The target was a nuclear transport factor 2 family protein from Mucilaginibacter.

Target sequence: MKNIADNIRLYVSAWNEKTPEAIKAILLACCEPNITYTDKQTPQFSGIDALVDLIMNSYQLVPGRVITLQSEPEYFDGHAYYGWGIIIPGVGERAGRDYMIYDENHRIVEIVGFLPVS

Starting minibinder sequence: MSREERIRAVVERYERNMEKAGETLARIAEDGGGMSPEELAAFEARVKLRLFNRFLARLEAVLRGED

A model of the two together, with the target as the first chain:
């Protein structure tokens, strides 16, 4: 996978897998192994396994949720930004954003999530 | 491309990237996401520093690799 937009689509798709193994396989294909992640509710952590845990835990916090890519990613020179949605059963869809750093091989290195605001 | 032209291209790329970063950072501030002013400021500083360091690396490469 050589295009950051394709790797972002893979990353978003990982959020909709149901098992840790399926999630990890996708993340290994699009992310650097020491990837870092943070958002307002999540102190920064690193590593693919920790990111798998974040994704699996989100199903416990929001049962039945689905993650969608809501905008064409914009990117320049190792920086990327895009909109995502979270579809919450019985509630509707809420919008968020991700900011990313990616390397020269277009692997995702760092993610900063911007959670939905009311 | 001459060395002068390569230097100009590196500077222009940095200028364009700073403009795009400013637009992105403005959207992040408008979109919210619950970041405190301190968290947002630290994030903005990190973005700008990465762009500057990339600019320096490119400039150094032109100065070393020309001819």
């Amino acid at each position: 996978m050589k295009n950051i937009a394709d790797n972002i689509r893979l990353y978003v798709s990982a959020w909709n897998e149901k098992t840790p193994e399926a999630i990890k396989a996708i993340l290994l294909a699009c992310c650097e192994p020491n990837i870092t992640y943070t958002d307002k509710q999540t102190p920064q952590f690193s590593g693919i396994d920790a990111l798998v845990d974040l994704i699996m835990n989100s199903y416990q916090l929001v049962p039945g949720r689905v993650i969608t890519l809501q905008s064409e990613p914009e990117y320049f020179d190792g920086h990327a930004y895009y909109g995502w949605g979270i579809i919450i059963p019985g509630v509707g869809e809420r919008a968020g954003r991700d900011y990313m750093i990616y390397d020269e091989n277009h692997r995702i290195v760092e993610i900063v999530g911007f959670l939905p605001v009311s | 491309m001459s060395r002068e032209e390569r230097i100009r291209a590196v500077v222009e790329r940095y200028e364009r990237n700073m403009e795009k970063a400013g637009e992105t950072l403005a959207r992040i501030a408008e979109d919210g996401g619950g970041m405190s002013p301190e968290e947002l400021a630290a994030f903005e500083a990190r973005v700008k520093l990465r762009l500057f360091n990339r600019f320096l690396a490119r400039l150094e490469a032109v100065l070393r690799g020309e001819d």

All structures were predicted, and every binding outcome was computed from their interfaces rather than measured.

## Trial 1: position 54

R54Y, in the second helix of the binder, was predicted to be deleterious. Arg54 had lain against the target's Asp77 and formed a salt bridge with it. Tyrosine stayed in contact but offered no positive charge, which probably accounted for the decline. Farther away, the binder's Asp31 lost its hydrogen bond to target Tyr81. The starting design remained the parent sequence.

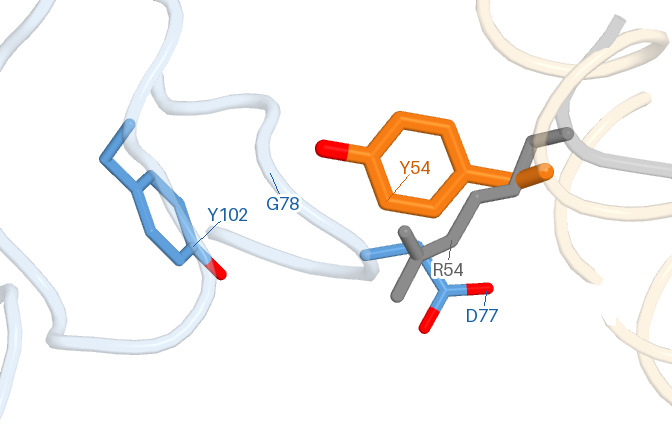
R54Y near Asp77, Gly78 and Tyr102, with the old side chain in gray, the new one in orange and target residues in blue. Each close-up shows one of several predicted models, with close polar atoms joined by dashes; the description keeps to bonds found in a majority of the models.

## Trial 2: positions 47 and 50

With V47I+R50Y, predicted affinity decreased. Both positions lay in the second helix, where Val47 had rested on target Tyr99, and Arg50 had touched Ile101 while pairing with Glu110. The variant could not be placed reliably on the target, so its contacts were unknown and neither edit could be singled out. Both were dropped.

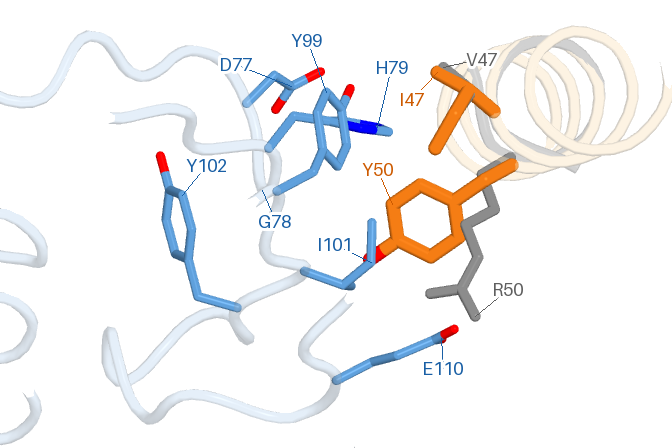
V47I+R50Y with target residues including His79, Tyr99, Ile101 and Glu110.

## Trial 3: position 58

R58M made the binder less likely to bind, by the model, and was not kept. Arg58, farther along the second helix, had formed a salt bridge with target Asp77. No dependable structure of the complex emerged with methionine, which can offer a carboxylate neither a charge nor a hydrogen bond donor. The loss of a polar partner for Asp77 was a plausible cause.

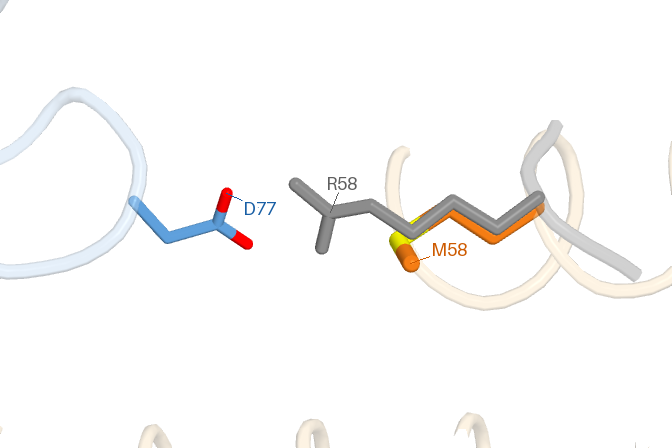
R58M beside target Asp77.

## Trial 4: position 31

D31N, in the loop between the binder's helices, was expected to enhance affinity greatly. Asp31 had hydrogen-bonded to target Tyr81 and lain against Arg97 in a salt bridge, whereas the neutral Asn31 only grazed Arg97. Elsewhere, the binder's Arg27 settled against Tyr81 and its Arg50 against His79, while Gly34 lost a backbone hydrogen bond to target Lys40.

The local losses did not explain the gain, although releasing the loop may have let the helices sit better. This variant became the parent sequence.

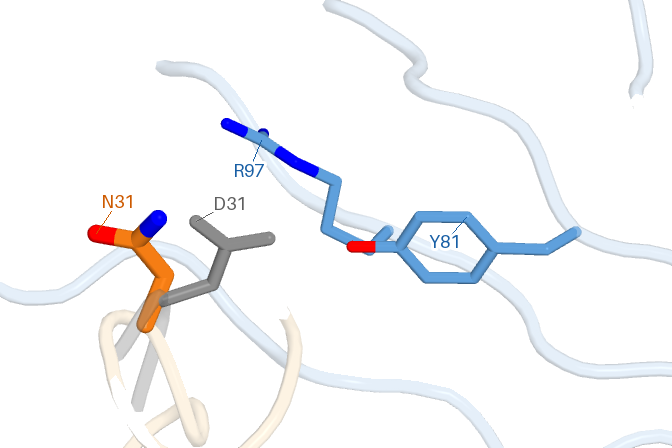
D31N with target Tyr81 and Arg97.

## Trial 5: position 50

When R50Y was tested alone, the modelled interaction became much weaker. Tyrosine preserved the contacts of Arg50 with target His79 and Ile101, reached Gly78 and hydrogen-bonded to the backbone of Tyr102. However, the salt bridge to Glu110 was gone, and the added contacts apparently could not replace that charge pairing. Arg50 was retained.

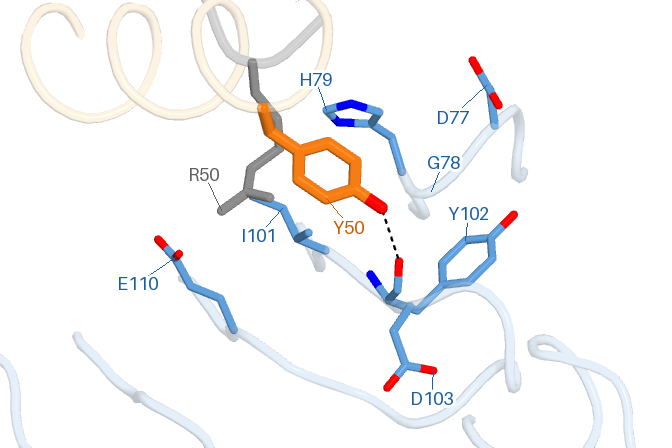
R50Y among target residues including Gly78, His79, Ile101, Tyr102 and Glu110.

## Trial 6: position 39

E39D sharply decreased predicted affinity and was discarded. In the parent sequence, Glu39 of the second helix reached target Lys40 to form a salt bridge. Aspartate, one methylene shorter, made no lasting contact with the target. The lost bridge need not have been the cause, since aspartate is also less well suited to a helix than glutamate.

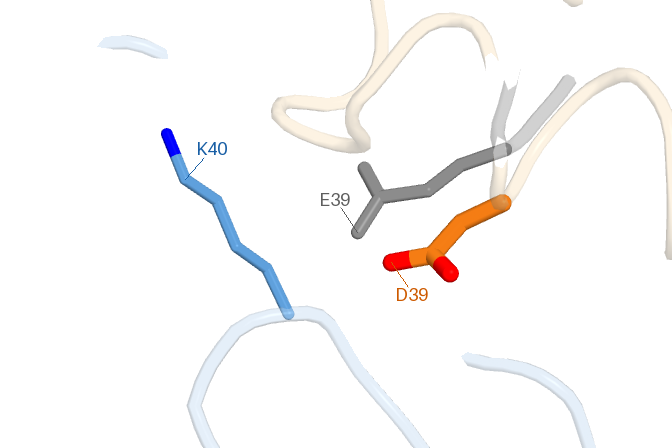
E39D near target Lys40.

## Trial 7: positions 24 and 27

T24Y+R27A, both in the first helix, was predicted to be strongly deleterious. Thr24 had sat against target Tyr81 and Tyr99, and the larger tyrosine extended this contact to Phe76. Alanine at position 27 gave up both the salt bridge to Glu74 and the contact with Tyr81. The bridge from binder Glu39 to target Lys40 also disappeared. Crowding at position 24, removal of the arginine, or both could have been responsible, and neither edit was kept.

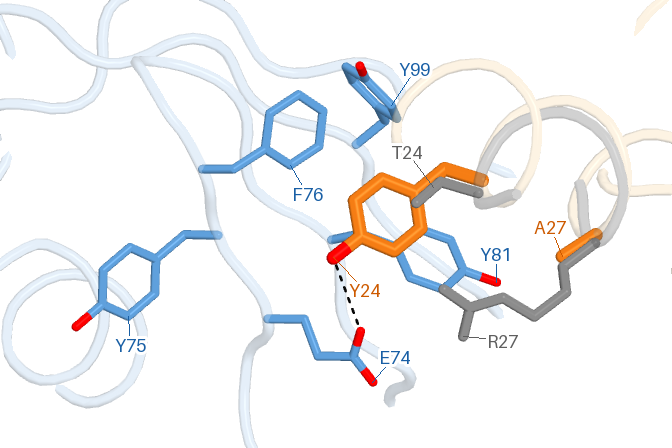
T24Y+R27A with target residues including Glu74, Phe76, Tyr81 and Tyr99.

## Trial 8: position 54

R54Y, now on the parent sequence carrying Asn31, was expected to reduce affinity substantially. Here Arg54 had lain against target Asp77, paired with its carboxylate and hydrogen-bonded to its backbone. The tyrosine variant yielded no trustworthy binding arrangement and was set aside. As in trial 1, the result suggested that an aromatic ring was a poor replacement for a positive charge at this site.

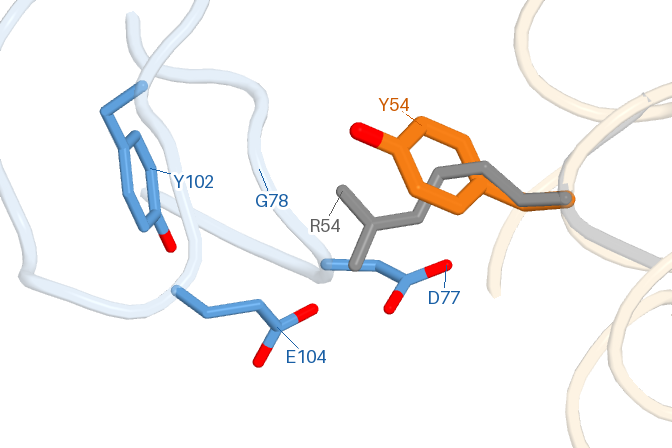
R54Y overlaid on the pose of the parent sequence, with target Asp77, Gly78, Tyr102 and Glu104.

## Trial 9: positions 39 and 54

With E39A+R54K, the modelled interaction became stronger. Lys54 reproduced the arginine's interactions with target Asp77, including the salt bridge and the backbone hydrogen bond. Ala39 lost the bridge to target Lys40 and made no persistent contact.

The contacts did not explain the improvement, and neither edit could be credited alone. The result did indicate that the bridge to Lys40 was dispensable here, so the penalty of Asp39 may have reflected its poor helix propensity or misplaced charge. Both edits entered the parent sequence.

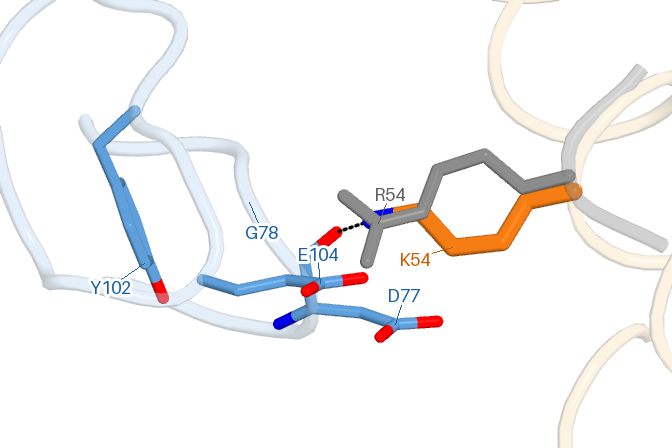
R54K, from E39A+R54K, with target Asp77, Gly78, Tyr102 and Glu104.

## Trial 10: position 47

The V47W variant was far less likely to bind, by the model. Valine had contacted only target Tyr99, while tryptophan also reached Phe76 and His79 and hydrogen-bonded to the latter. Despite these additions, the indole may have been too bulky for the helix to sit well on the target's strands. Val47 stayed.

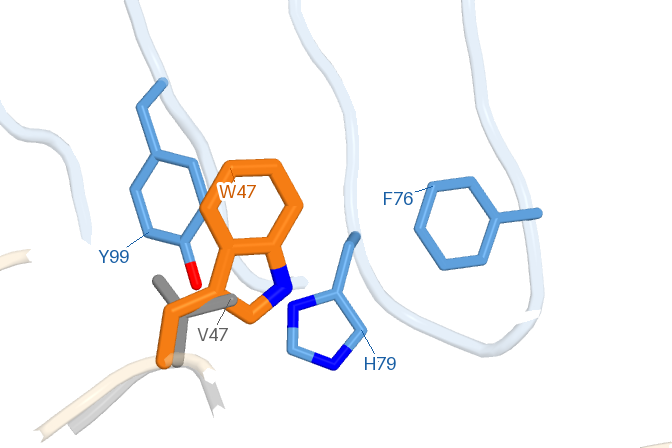
V47W with target Phe76, His79 and Tyr99.

## Trial 11: positions 33 and 50

G33F+R50Y was expected to reduce affinity. Gly33, in the binder's loop, had only skimmed the target, whereas phenylalanine lay against Arg97 and Phe114. Tyr50 kept the contact with target Ile101 but lost His79, and it exchanged the salt bridge to Glu110 for a hydrogen bond. The binder's Arg27 also moved off Tyr81. Given trial 5, Tyr50 was the likelier cause, although the effect of Phe33 was not isolated. Neither edit was carried forward.

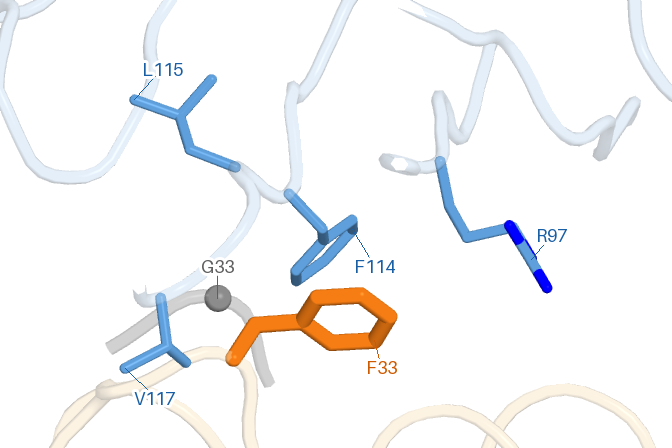
G33F, from G33F+R50Y, with target Arg97, Phe114, Leu115 and Val117.

## Trial 12: position 24

Predicted affinity increased with T24I, which was adopted into the parent sequence. Isoleucine met the same target residues as threonine, Tyr81 and Tyr99, while the binder's Arg27 lost its contact with Tyr81. Replacing a hydroxyl with an ethyl group probably gave these aromatic rings a better nonpolar partner while preserving the branched shape of the side chain.

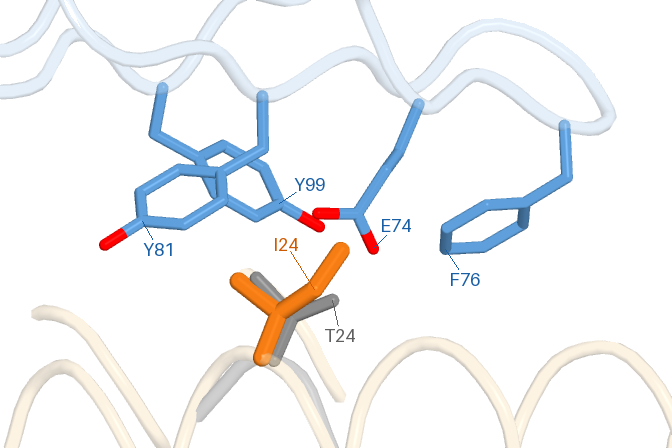
T24I with target Glu74, Phe76, Tyr81 and Tyr99.

## Trial 13: position 13

R13W made the modelled interaction much weaker and was rejected. Arg13 had formed a salt bridge from the first helix to target Asp77, the same residue engaged by Lys54 and Arg58 from the second. With tryptophan, the binder's placement became uncertain. A large, uncharged ring presumably suited this cluster of charges poorly.

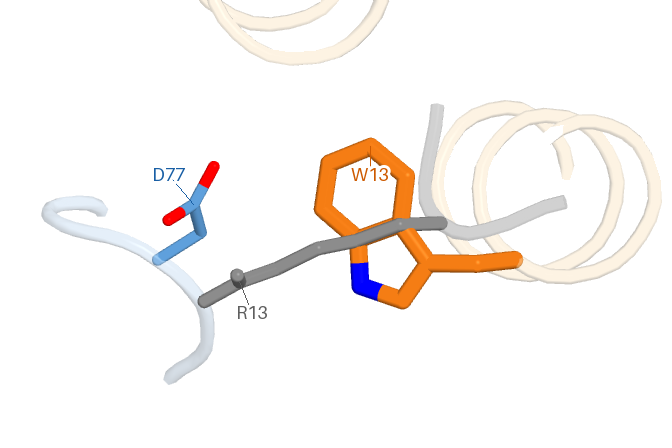
R13W beside target Asp77.

## Trial 14: position 28

I28E, in the first helix, was predicted to be highly deleterious. Ile28 had rested against target Tyr81 and Phe114. Glutamate kept both contacts and added a hydrogen bond to Tyr81 and a salt bridge to Arg97.

The surrounding interface rearranged. Binder Lys20 replaced Arg27 as the partner of target Glu74, and binder Ile24 and Leu25 gained contacts with Phe76 and Tyr99, respectively. In the loop, Asn31 lost a backbone hydrogen bond to target Arg97, and Met35 left Phe114. The cost of desolvating a carboxylate between aromatic rings probably outweighed the new bonds, and Ile28 was retained.

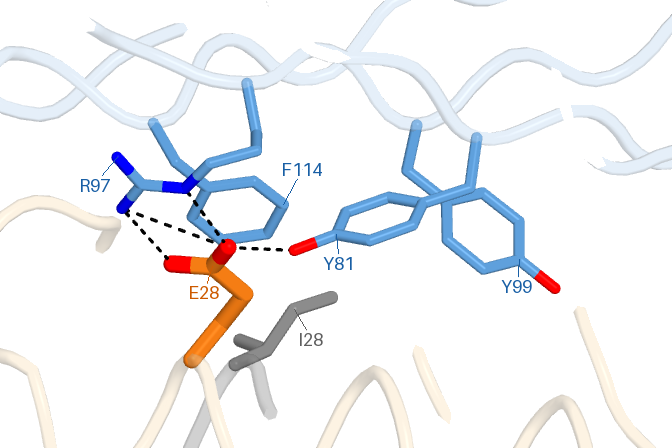
I28E with target Tyr81, Arg97, Tyr99 and Phe114.

## Trial 15: position 24

I24A lowered predicted affinity and was not adopted. Alanine still touched target Tyr81 and Tyr99. The binder's Arg27, Ile28 and Leu40 gained contacts with Tyr81, Tyr99 and Phe114, respectively, while Asn31 lost its backbone hydrogen bond to Arg97. A methyl group probably filled the site less well than isoleucine, even with help from its neighbors.

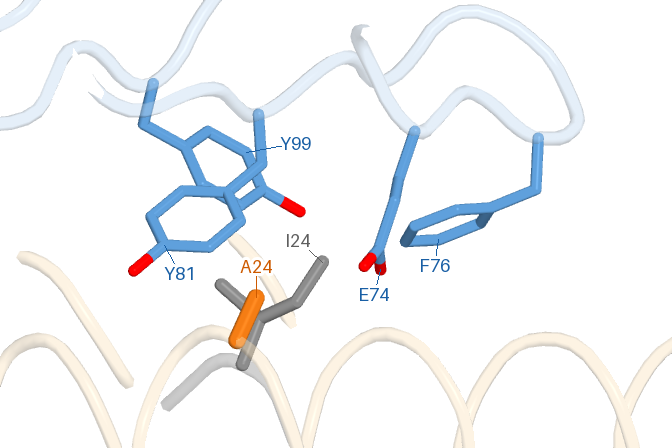
I24A with target Glu74, Phe76, Tyr81 and Tyr99.

## Trial 16: position 43

With F43L, the binder was less likely to bind, by the model. Phe43, in the second helix, had spanned target Tyr99, Val112 and Phe114, but leucine reached only Phe114. Binder Ile24, Met35 and Leu40 picked up contacts with target Phe76, Asp39 and Phe114, respectively, and Arg50 lost its salt bridge to Glu110. The broad phenyl ring appeared to cover this hydrophobic patch better and was kept.

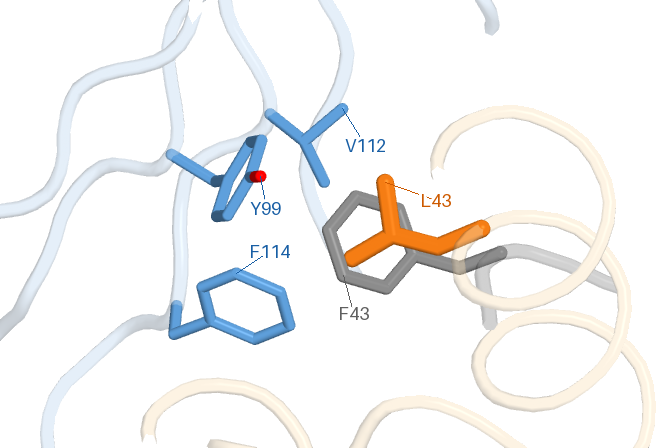
F43L with target Tyr99, Val112 and Phe114.

## Trial 17: positions 33 and 58

G33W+R58Y was predicted to be neutral. Where Gly33 had made only glancing contact, tryptophan spread over target Ala95 to Arg97 and Phe114 to Pro116. Tyr58 lay against target Asp77 with a hydrogen bond in place of the salt bridge, an option methionine had lacked. In the binder's loop, Gly34 regained its backbone hydrogen bond to Lys40, while Asn31 lost the one to Arg97. The edits may have been individually harmless or may have offset each other. The parent sequence was unchanged.

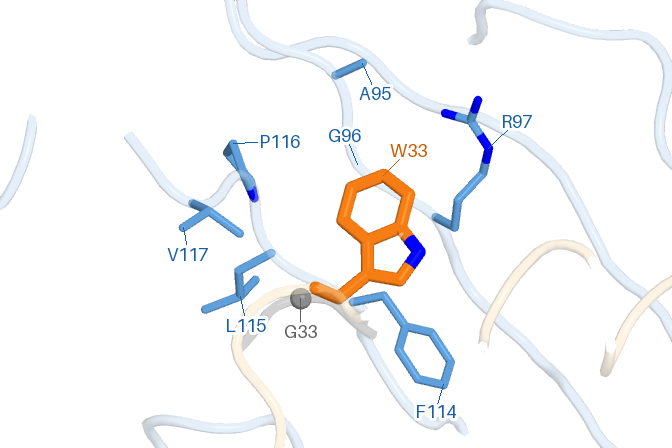
G33W, from G33W+R58Y, with target Ala95 to Arg97 and Phe114 to Val117.

## Trial 18: position 35

M35I was expected to reduce affinity. Met35, in the binder's loop, had touched both target Lys40 and Phe114. Isoleucine retained only Phe114, and the backbone hydrogen bond from Asn31 to Arg97 was again lost. The shorter, branched side chain may have lacked the reach and flexibility of methionine, and the edit was not kept.

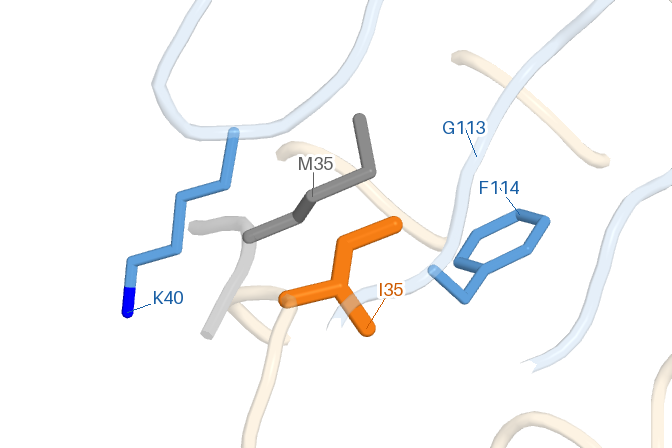
M35I with target Lys40, Gly113 and Phe114.

## The final design and the target's preferences

The best design overall came from trial 12 and carried T24I+D31N+E39A+R54K. Its interface was modelled with confidence, and its predicted affinity was far above that of the starting design.

Final sequence: MSREERIRAVVERYERNMEKAGEILARIAENGGGMSPEALAAFEARVKLRLFNKFLARLEAVLRGED

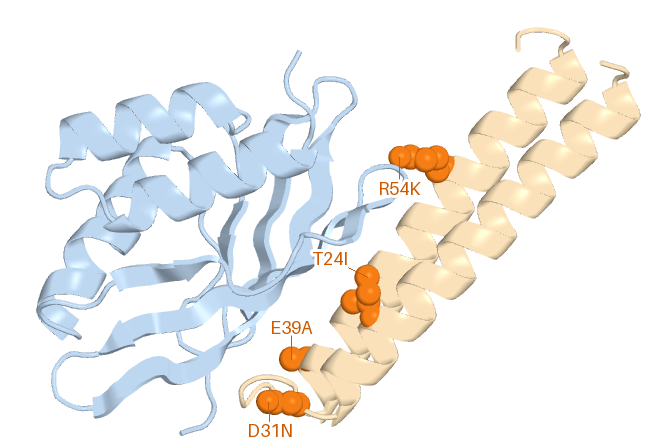
The final complex, with the target in pale blue, the binder in pale orange and side chains that differ from the start as orange spheres.

The predictions favored a closely fitted hydrophobic center over the target's Tyr81, Tyr99, Val112 and Phe114. The binder supplied it with isoleucines at 24 and 28, phenylalanine at 43, a compact valine at 47 and a flexible methionine at 35. Neutral asparagine was strongly preferred to aspartate at loop position 31.

Around this center, the predictions favored positive charges facing the target's acidic residues. Arg13, Lys54 and Arg58 surrounded Asp77, Arg46 and Arg50 met Glu110, and Arg27 met Glu74. Position 58 also tolerated tyrosine, at least alongside Trp33. The binder's Asn17, Lys20 and Ala21 covered target Phe76, and Leu51 lay against His79, but these positions were never varied.

The predictions disfavored aromatic replacements at 13, 50 and 54, tryptophan at 47, glutamate at 28, aspartate at 39, and smaller side chains at 24 and 43. Additional contacts counted for little in the model when they came with excess bulk, a charge among the aromatic rings or the loss of the salt bridge at position 50.